# Substitutions in a helical minibinder against a DUF2249 protein

The target is a DUF2249 domain-containing protein from the Terrabacteria group.

Target sequence: MSENTQTANSSQTASAPVETLDVRTIVPMNRHTLIFQTFDALSNGAAFELVNDHDPKPLYYQFAAEMPGAFTWDYIERGPAVWRVRIGKPTKATLETESGKVG

The site combines target helix residues P28, M29 and H32, a loop running from H54 to P56, and a helical stretch presenting K57, P58, L59, Y61, Q62, A65 and E66.

The starting minibinder has 78 residues: QNPFKDLGISEKEVEDLSPMLKEGVYMQNEYVKEGEKDPKKGLKRLKIHERFYNSLTPKEKKLFKPLFERFKKIILSQ

Backbone model:
Amino acid sequence: MSENTQTANSSQTASAPVETLDVRTIVPMNRHTLIFQTFDALSNGAAFELVNDHDPKPLYYQFAAEMPGAFTWDYIERGPAVWRVRIGKPTKATLETESGKVG
Amino acid sequence: QNPFKDLGISEKEVEDLSPMLKEGVYMQNEYVKEGEKDPKKGLKRLKIHERFYNSLTPKEKKLFKPLFERFKKIILSQ
């Protein structure tokens, strides 16, 4: 059970820090397991920032196939040296808006 | 040790791949292992990897095609 103790209110949007998972120092074979473990531990509406040494395109397709409509994916930094993607779980309201993505 | 040896992929075949395409090969390795245990899961993984392959630029596809076709053959043989 992953618990963020941060108070969620509108005045904190500029400081809505998410945990950063920097995998550039991790053996490439072990990265996906850790990334999915980090994602699975998120509360609904929470996110983490993946920091990678390349566009994690293969990872995206695995998320899209396994968890359609159940994840968010936002590029924050697009290389060339550093790739940063905010990966999160939708809120209840987002799930209602994206009801057709369950397929 | 070359982690791709079990797939019959040489170090030379991987040497010139971008890091993104190397991630693709790492996924092939994991998917083949999953398919050895559960061929139906392997077939689902093949579909995922095919979508990734189809998203590549023409230059990336040219480099990756031999690796993708070998991976596909292995999955289908399980």

Its first helix lays P19, M20, E23, Y26, M27 and Y31 across the target's histidines, prolines, M29 and Q62. Its second helix brings I48, R51, F52 and S55 around target Y61 and pairs R45 with target E66. All structures and binding changes here are computed predictions rather than measurements. Each design is made from the best one so far, called the baseline.

## Design 1: M27N+Y31K

The binder with M27N+Y31K is a weaker predicted hit than the baseline. M27 lies against target H32, P58 and Q62, which the shorter asparagine hardly reaches. K31 forms a salt bridge to target E66 but gives up the tyrosine's packing and hydrogen bond with Q62. The new charge pair apparently does not repay the lost packing, and neither substitution is kept.

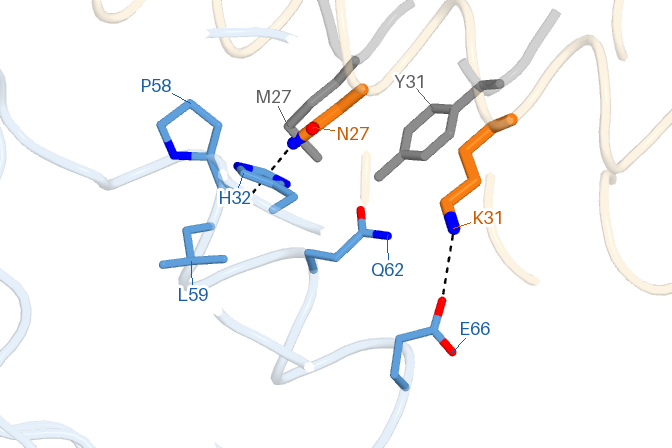
M27N+Y31K, with old side chains in gray, new ones in orange, and target H32, P58, L59, Q62 and E66 in blue. Here and below, any dashes link polar atoms that lie close in one sampled model; only those that persist from model to model count as bonds in the text.

## Design 2: E23I+R45K

The computed verdict on E23I+R45K is greatly reduced binding. In the baseline, E23 hydrogen bonds to target H32 and H54, while R45 pairs with target E66. The variant cannot be placed reliably, so its contacts are unknown. Lysine preserves the positive charge, whereas an isoleucine side chain cannot hydrogen bond, making E23I the likelier culprit. The baseline stands.

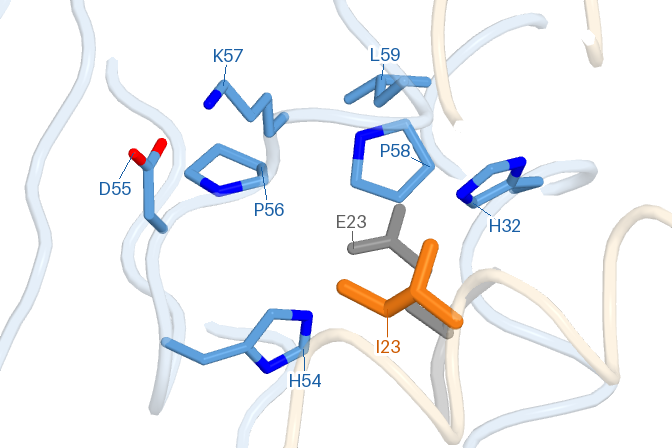
E23I near target H32, H54 and P58, with the variant overlaid on the earlier design's pose.

## Design 3: Q1S+Y31F

In silico, Q1S+Y31F should raise affinity for the target. F31 still rests on target Q62, although removing the hydroxyl ends the hydrogen bond. Binder position 1, in a loop, has no lasting target contact in either form. Elsewhere, E23 gains packing against target P56, and M27 loses touch with target H32. The ring seems sufficient at position 31, but these contacts do not clearly explain the gain. Both substitutions enter the baseline.

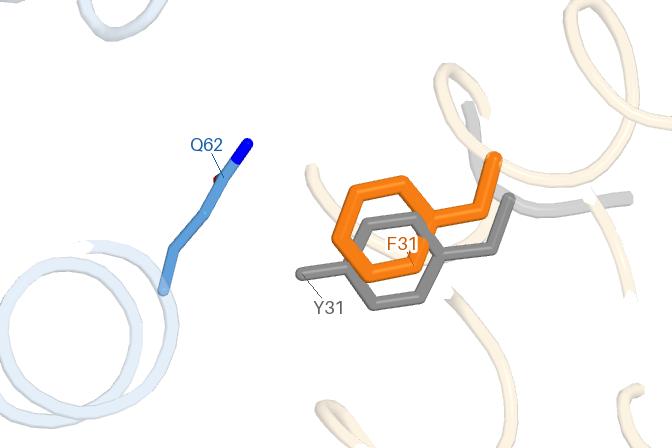
Y31F beside target Q62.

## Design 4: M27Q+Q28M

With M27Q+Q28M, interaction with the target is predicted to be essentially unaffected. M27 leans on target P58 and Q62. Glutamine keeps the P58 contact, reaches target H32, and hydrogen bonds to Q62 and the P58 backbone. Binder position 28 makes no persistent contact before or after, and M20 picks up target D55. The new bonds may only offset the cost of taking an amide out of water, or Q28M may mask a benefit. The pair is not carried forward.

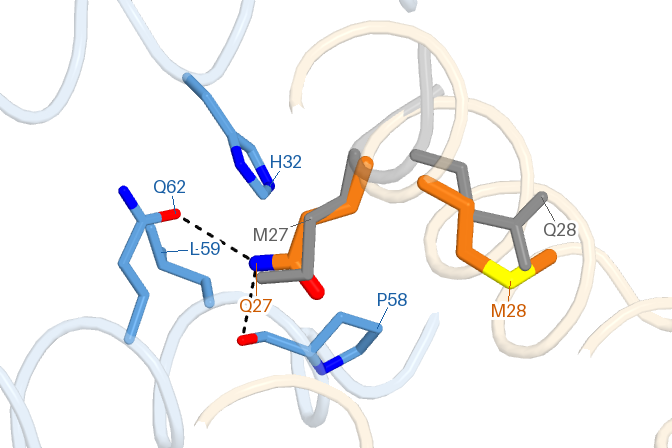
M27Q+Q28M with target H32, P58, L59 and Q62.

## Design 5: G24A+Y26K

The G24A+Y26K variant's modelled affinity drops sharply. Y26 spans target P28 and M29, while lysine keeps only P28. Binder position 24 just grazes target P58 either way. M20 gains target D55, but both M20's packing and E23's hydrogen bond to target H54 disappear, as does E23's contact with target P56. Losing the ring or adding the methyl group may shift the first helix against the target loop. Both are dropped.

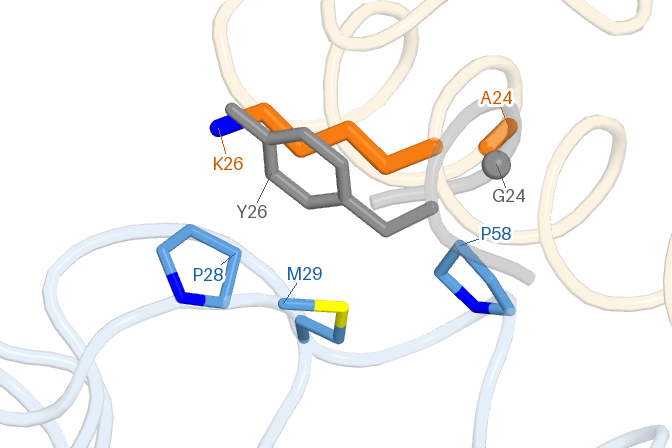
G24A+Y26K with target P28, M29 and P58.

## Design 6: F31Y+R45K

In silico, the F31Y+R45K variant's affinity is on par with the baseline. Y31 restores the hydrogen bond to target Q62 in place of the phenylalanine's packing, and K45 preserves the salt bridge to target E66. M27 and I48 gain contact with target H32 and E66 respectively, while P3 and E23 lose target M29 and P56. These conservative changes look like an even trade, so the baseline retains F31 and R45.

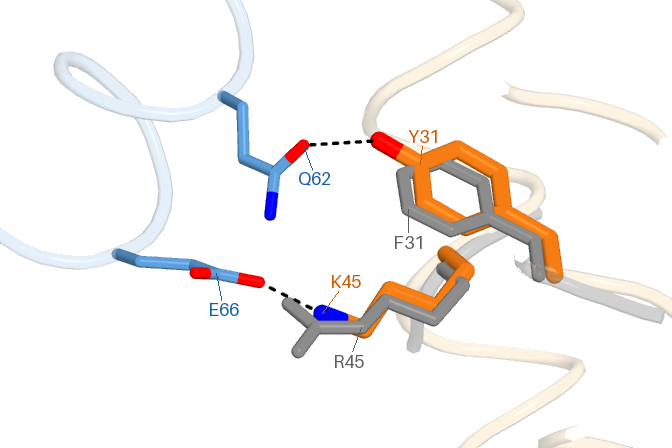
F31Y+R45K with target Q62 and E66.

## Design 7: I48Y+F52T

The binder with I48Y+F52T is predicted to be a far weaker hit than the baseline. I48 normally sits against target Q62 and A65, and F52 covers target K57, P58 and Y61. No trustworthy binding arrangement emerges for the variant. Threonine probably leaves much of the ring's space empty, and tyrosine may crowd position 48, though their effects cannot be separated. Neither is kept.

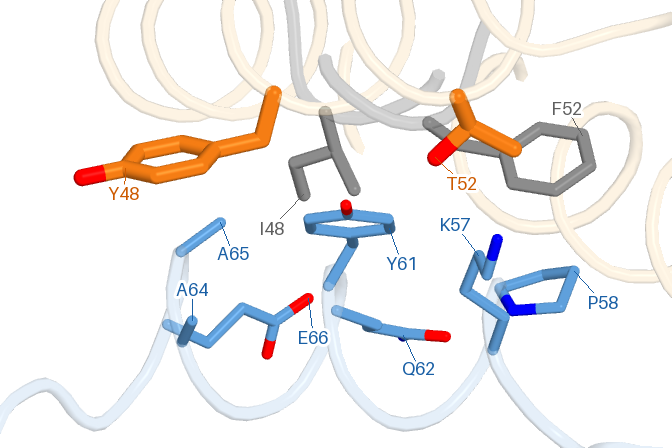
I48Y+F52T along the target helix, including K57, P58, Y61, Q62 and A65.

## Design 8: F4I+R45L

For F4I+R45L, the verdict is much poorer predicted binding. Leucine cannot replace R45's salt bridge to target E66 and only brushes target A65. E23 also loses its contact with target P56. The missing charge pair is the most direct explanation, although F4I, a loop substitution with no regular target contact before or after, could disturb the binder's own packing. The baseline is unchanged.

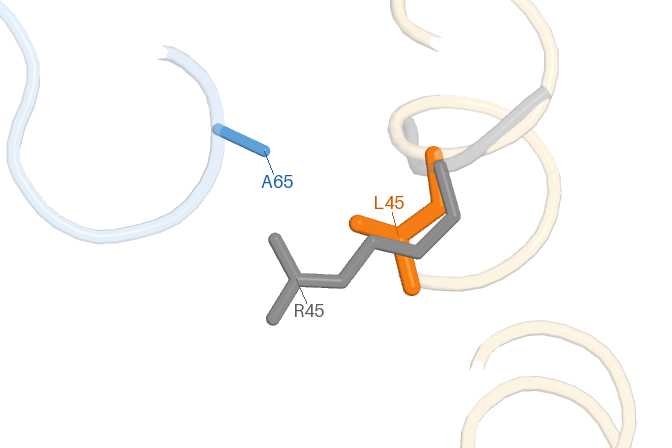
R45L near target A65, with the old binder superimposed on the new pose.

## Design 9: E23R+R45L

In silico, E23R+R45L should lower affinity substantially. Arginine puts a longer, positive side chain where E23 bonds to target H32 and H54, and leucine again removes the partner of target E66. The variant's placement is too uncertain to assign contacts, but disrupting polar anchors on both helices is a plausible cause. Both substitutions are discarded.

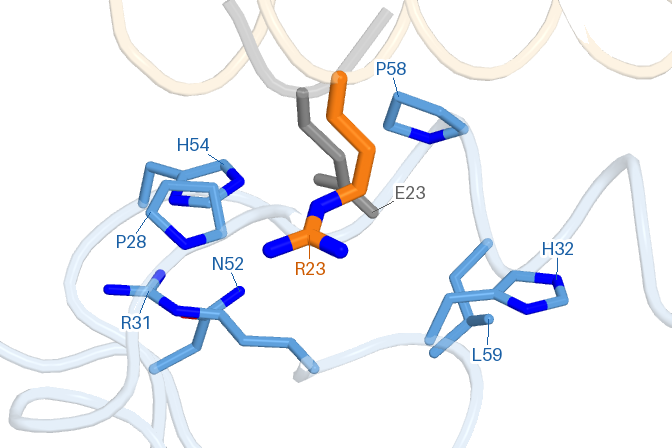
E23R among target residues including R31, H32, H54 and P58.

## Design 10: K41I+R45K

With K41I+R45K, interaction with the target is expected to be favoured. K45 maintains the salt bridge to target E66, and I48 now packs against that glutamate too. Binder position 41, in the second helix, has no consistent target contact as either residue. Since R45K gives no net gain alongside F31Y, K41I may help indirectly, perhaps through the binder's own structure, but no design isolates it. Both join the baseline.

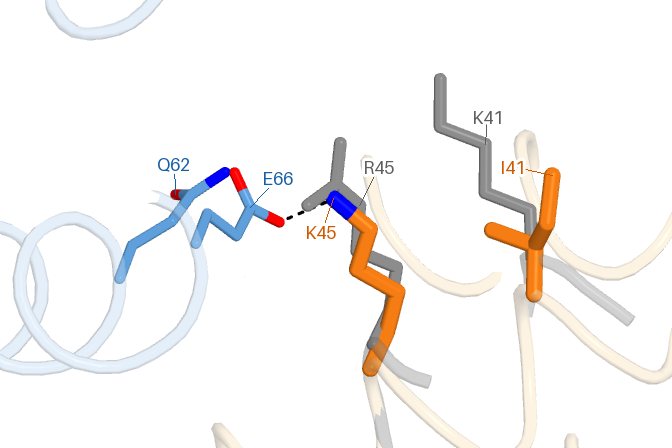
K41I+R45K with target Q62 and E66.

## Design 11: Y26V+S55D

The Y26V+S55D variant's computed affinity decreases. Like lysine before it, V26 touches target P28 but loses M29. S55 has a backbone hydrogen bond with target K57 and rests on target Y61; the aspartate stays against Y61 and hydrogen bonds to it instead. E23 gains packing on target H54. Losing the M29 contact, the K57 bond or both may outweigh these additions, and the pair is left behind.

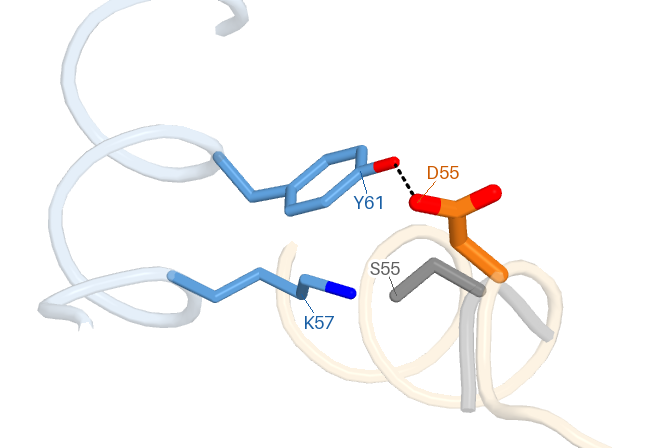
Binder S55D beside target K57 and Y61.

## Design 12: P3K+E23R

In silico, the P3K+E23R variant's affinity falls far below the baseline. Beforehand, loop residue P3 touches target M29, while E23 hydrogen bonds to target H32, H54 and the L59 backbone. Afterwards there is no dependable model of the complex. Every design replacing E23 has lost a well-defined pose, suggesting that the carboxylate helps locate the binder, although each carries a second substitution. The baseline stays.

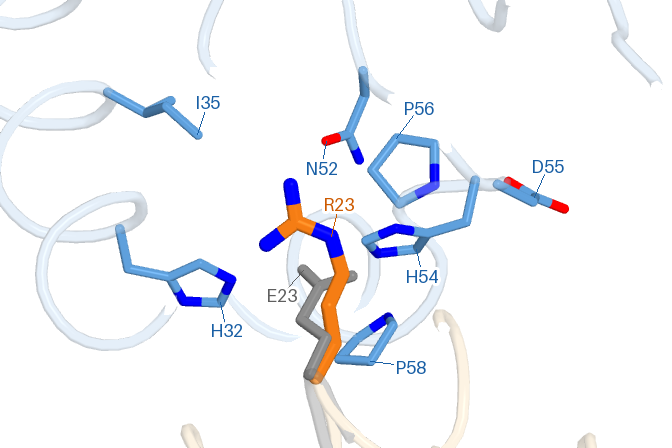
E23R near target H32, H54, P56 and P58, with the variant overlaid on the earlier design's pose.

## Design 13: R51Y+F52V

The binder with R51Y+F52V is a much weaker modelled hit than the baseline. Y51 lies against target Y61, as the arginine does. V52 keeps target P58 and Y61 but no longer reaches K57, and S55 loses its backbone hydrogen bond with that lysine. New packing of E23 on target H54 and M27 on target H32 does not compensate. As with threonine, a small branched residue at position 52 seems a poor stand-in for the ring. Neither substitution is retained.

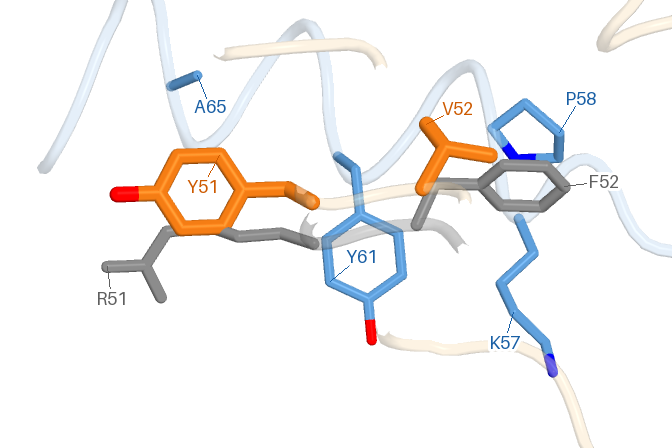
R51Y+F52V with target K57, P58, Y61 and A65.

## Design 14: M27Q+H49Q

The predicted verdict on M27Q+H49Q is improved binding. In this baseline, M27 touches only target P58. Glutamine packs against target H32 as well and hydrogen bonds to target Q62 and the P58 backbone, while E23 gains packing on target H54. Binder position 49 has no stable target contact either way.

Q27 makes the same contacts in design 4 without a net gain. Its length and amide appear to suit the site, but the benefit may depend on H49Q, on the absence of Q28M, or on the intervening K41I+R45K. M27Q+H49Q is carried forward.

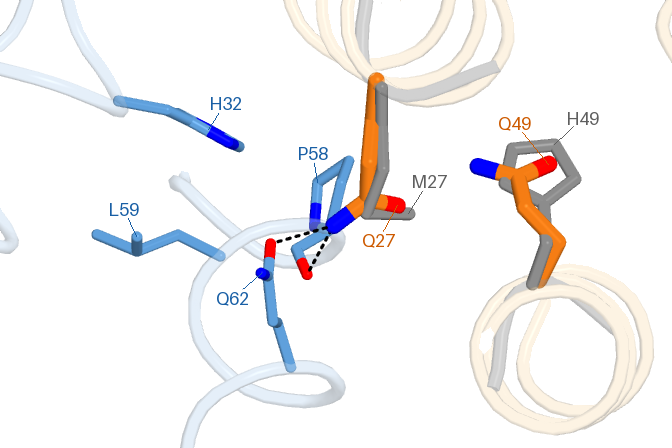
M27Q+H49Q with target H32, P58, L59 and Q62.

## Design 15: R51I+F52Y

In silico, R51I+F52Y should leave affinity about where it is. I51 retains the contact with target Y61, and Y52 covers target K57, P58 and Y61 just as phenylalanine does, although S55 loses a hydrogen bond to K57. Set beside the threonine and valine designs, this suggests that position 52 needs an aromatic ring while position 51 is more permissive. The baseline keeps R51 and F52.

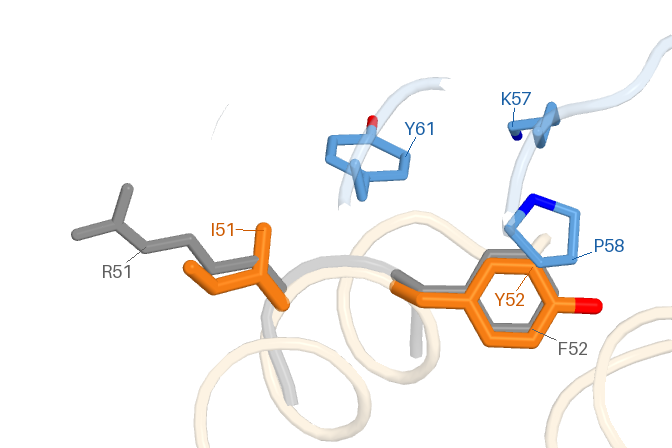
R51I+F52Y with target K57, P58 and Y61.

## Design 16: P19V+E30Y

With P19V+E30Y, interaction with the target is predicted to be strongly disfavoured. V19 preserves the proline's contact with target H54. Whereas E30 only skims target M29, Y30 reaches target T33 and F36 and hydrogen bonds to D40. Meanwhile, E23 loses its packing on target P56 and P58 and its bond to the L59 backbone. Engaging the new patch, or replacing the proline, may pull the first helix out of position. Neither substitution is kept.

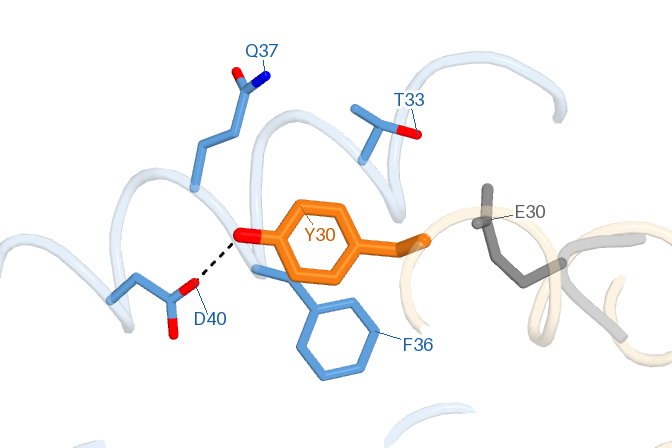
E30Y near target T33, F36, Q37 and D40, with the old binder superimposed on the new pose.

## The resulting binder

The best overall is design 14, carrying Q1S+M27Q+Y31F+K41I+R45K+H49Q. Its predicted binding is far better than the starting binder's, and its interface is modelled with confidence.

Final sequence: SNPFKDLGISEKEVEDLSPMLKEGVYQQNEFVKEGEKDPKIGLKKLKIQERFYNSLTPKEKKLFKPLFERFKKIILSQ

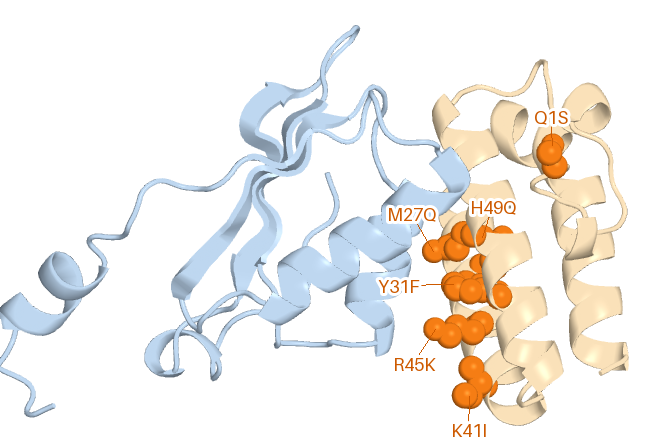
The whole final complex, with the target in pale blue, the binder in pale orange, and side chains that differ from the start as orange spheres.

## What this target wants from a binder

On the first helix, the predictions favour glutamate at position 23, bonded to target H32, H54 and the L59 backbone, with P19 and M20 packed against the target loop. They also favour tyrosine at 26 across target P28 and M29, a side chain as long as glutamine or methionine at 27 over target P58, and an aromatic ring at 31 beside target Q62.

On the second helix, they favour lysine or arginine at 45 opposite target E66, and phenylalanine or tyrosine at 52 over target K57, P58 and Y61. I48, the more tolerant position 51 and S55 complete the packing around Y61, with the serine also bonding to K57.

Because the substitutions come in pairs, these preferences remain inferences. The predictions argue against replacing E23, removing the charge at 45, losing the ring at 26 or 52, and adding peripheral contacts at the expense of those around E23.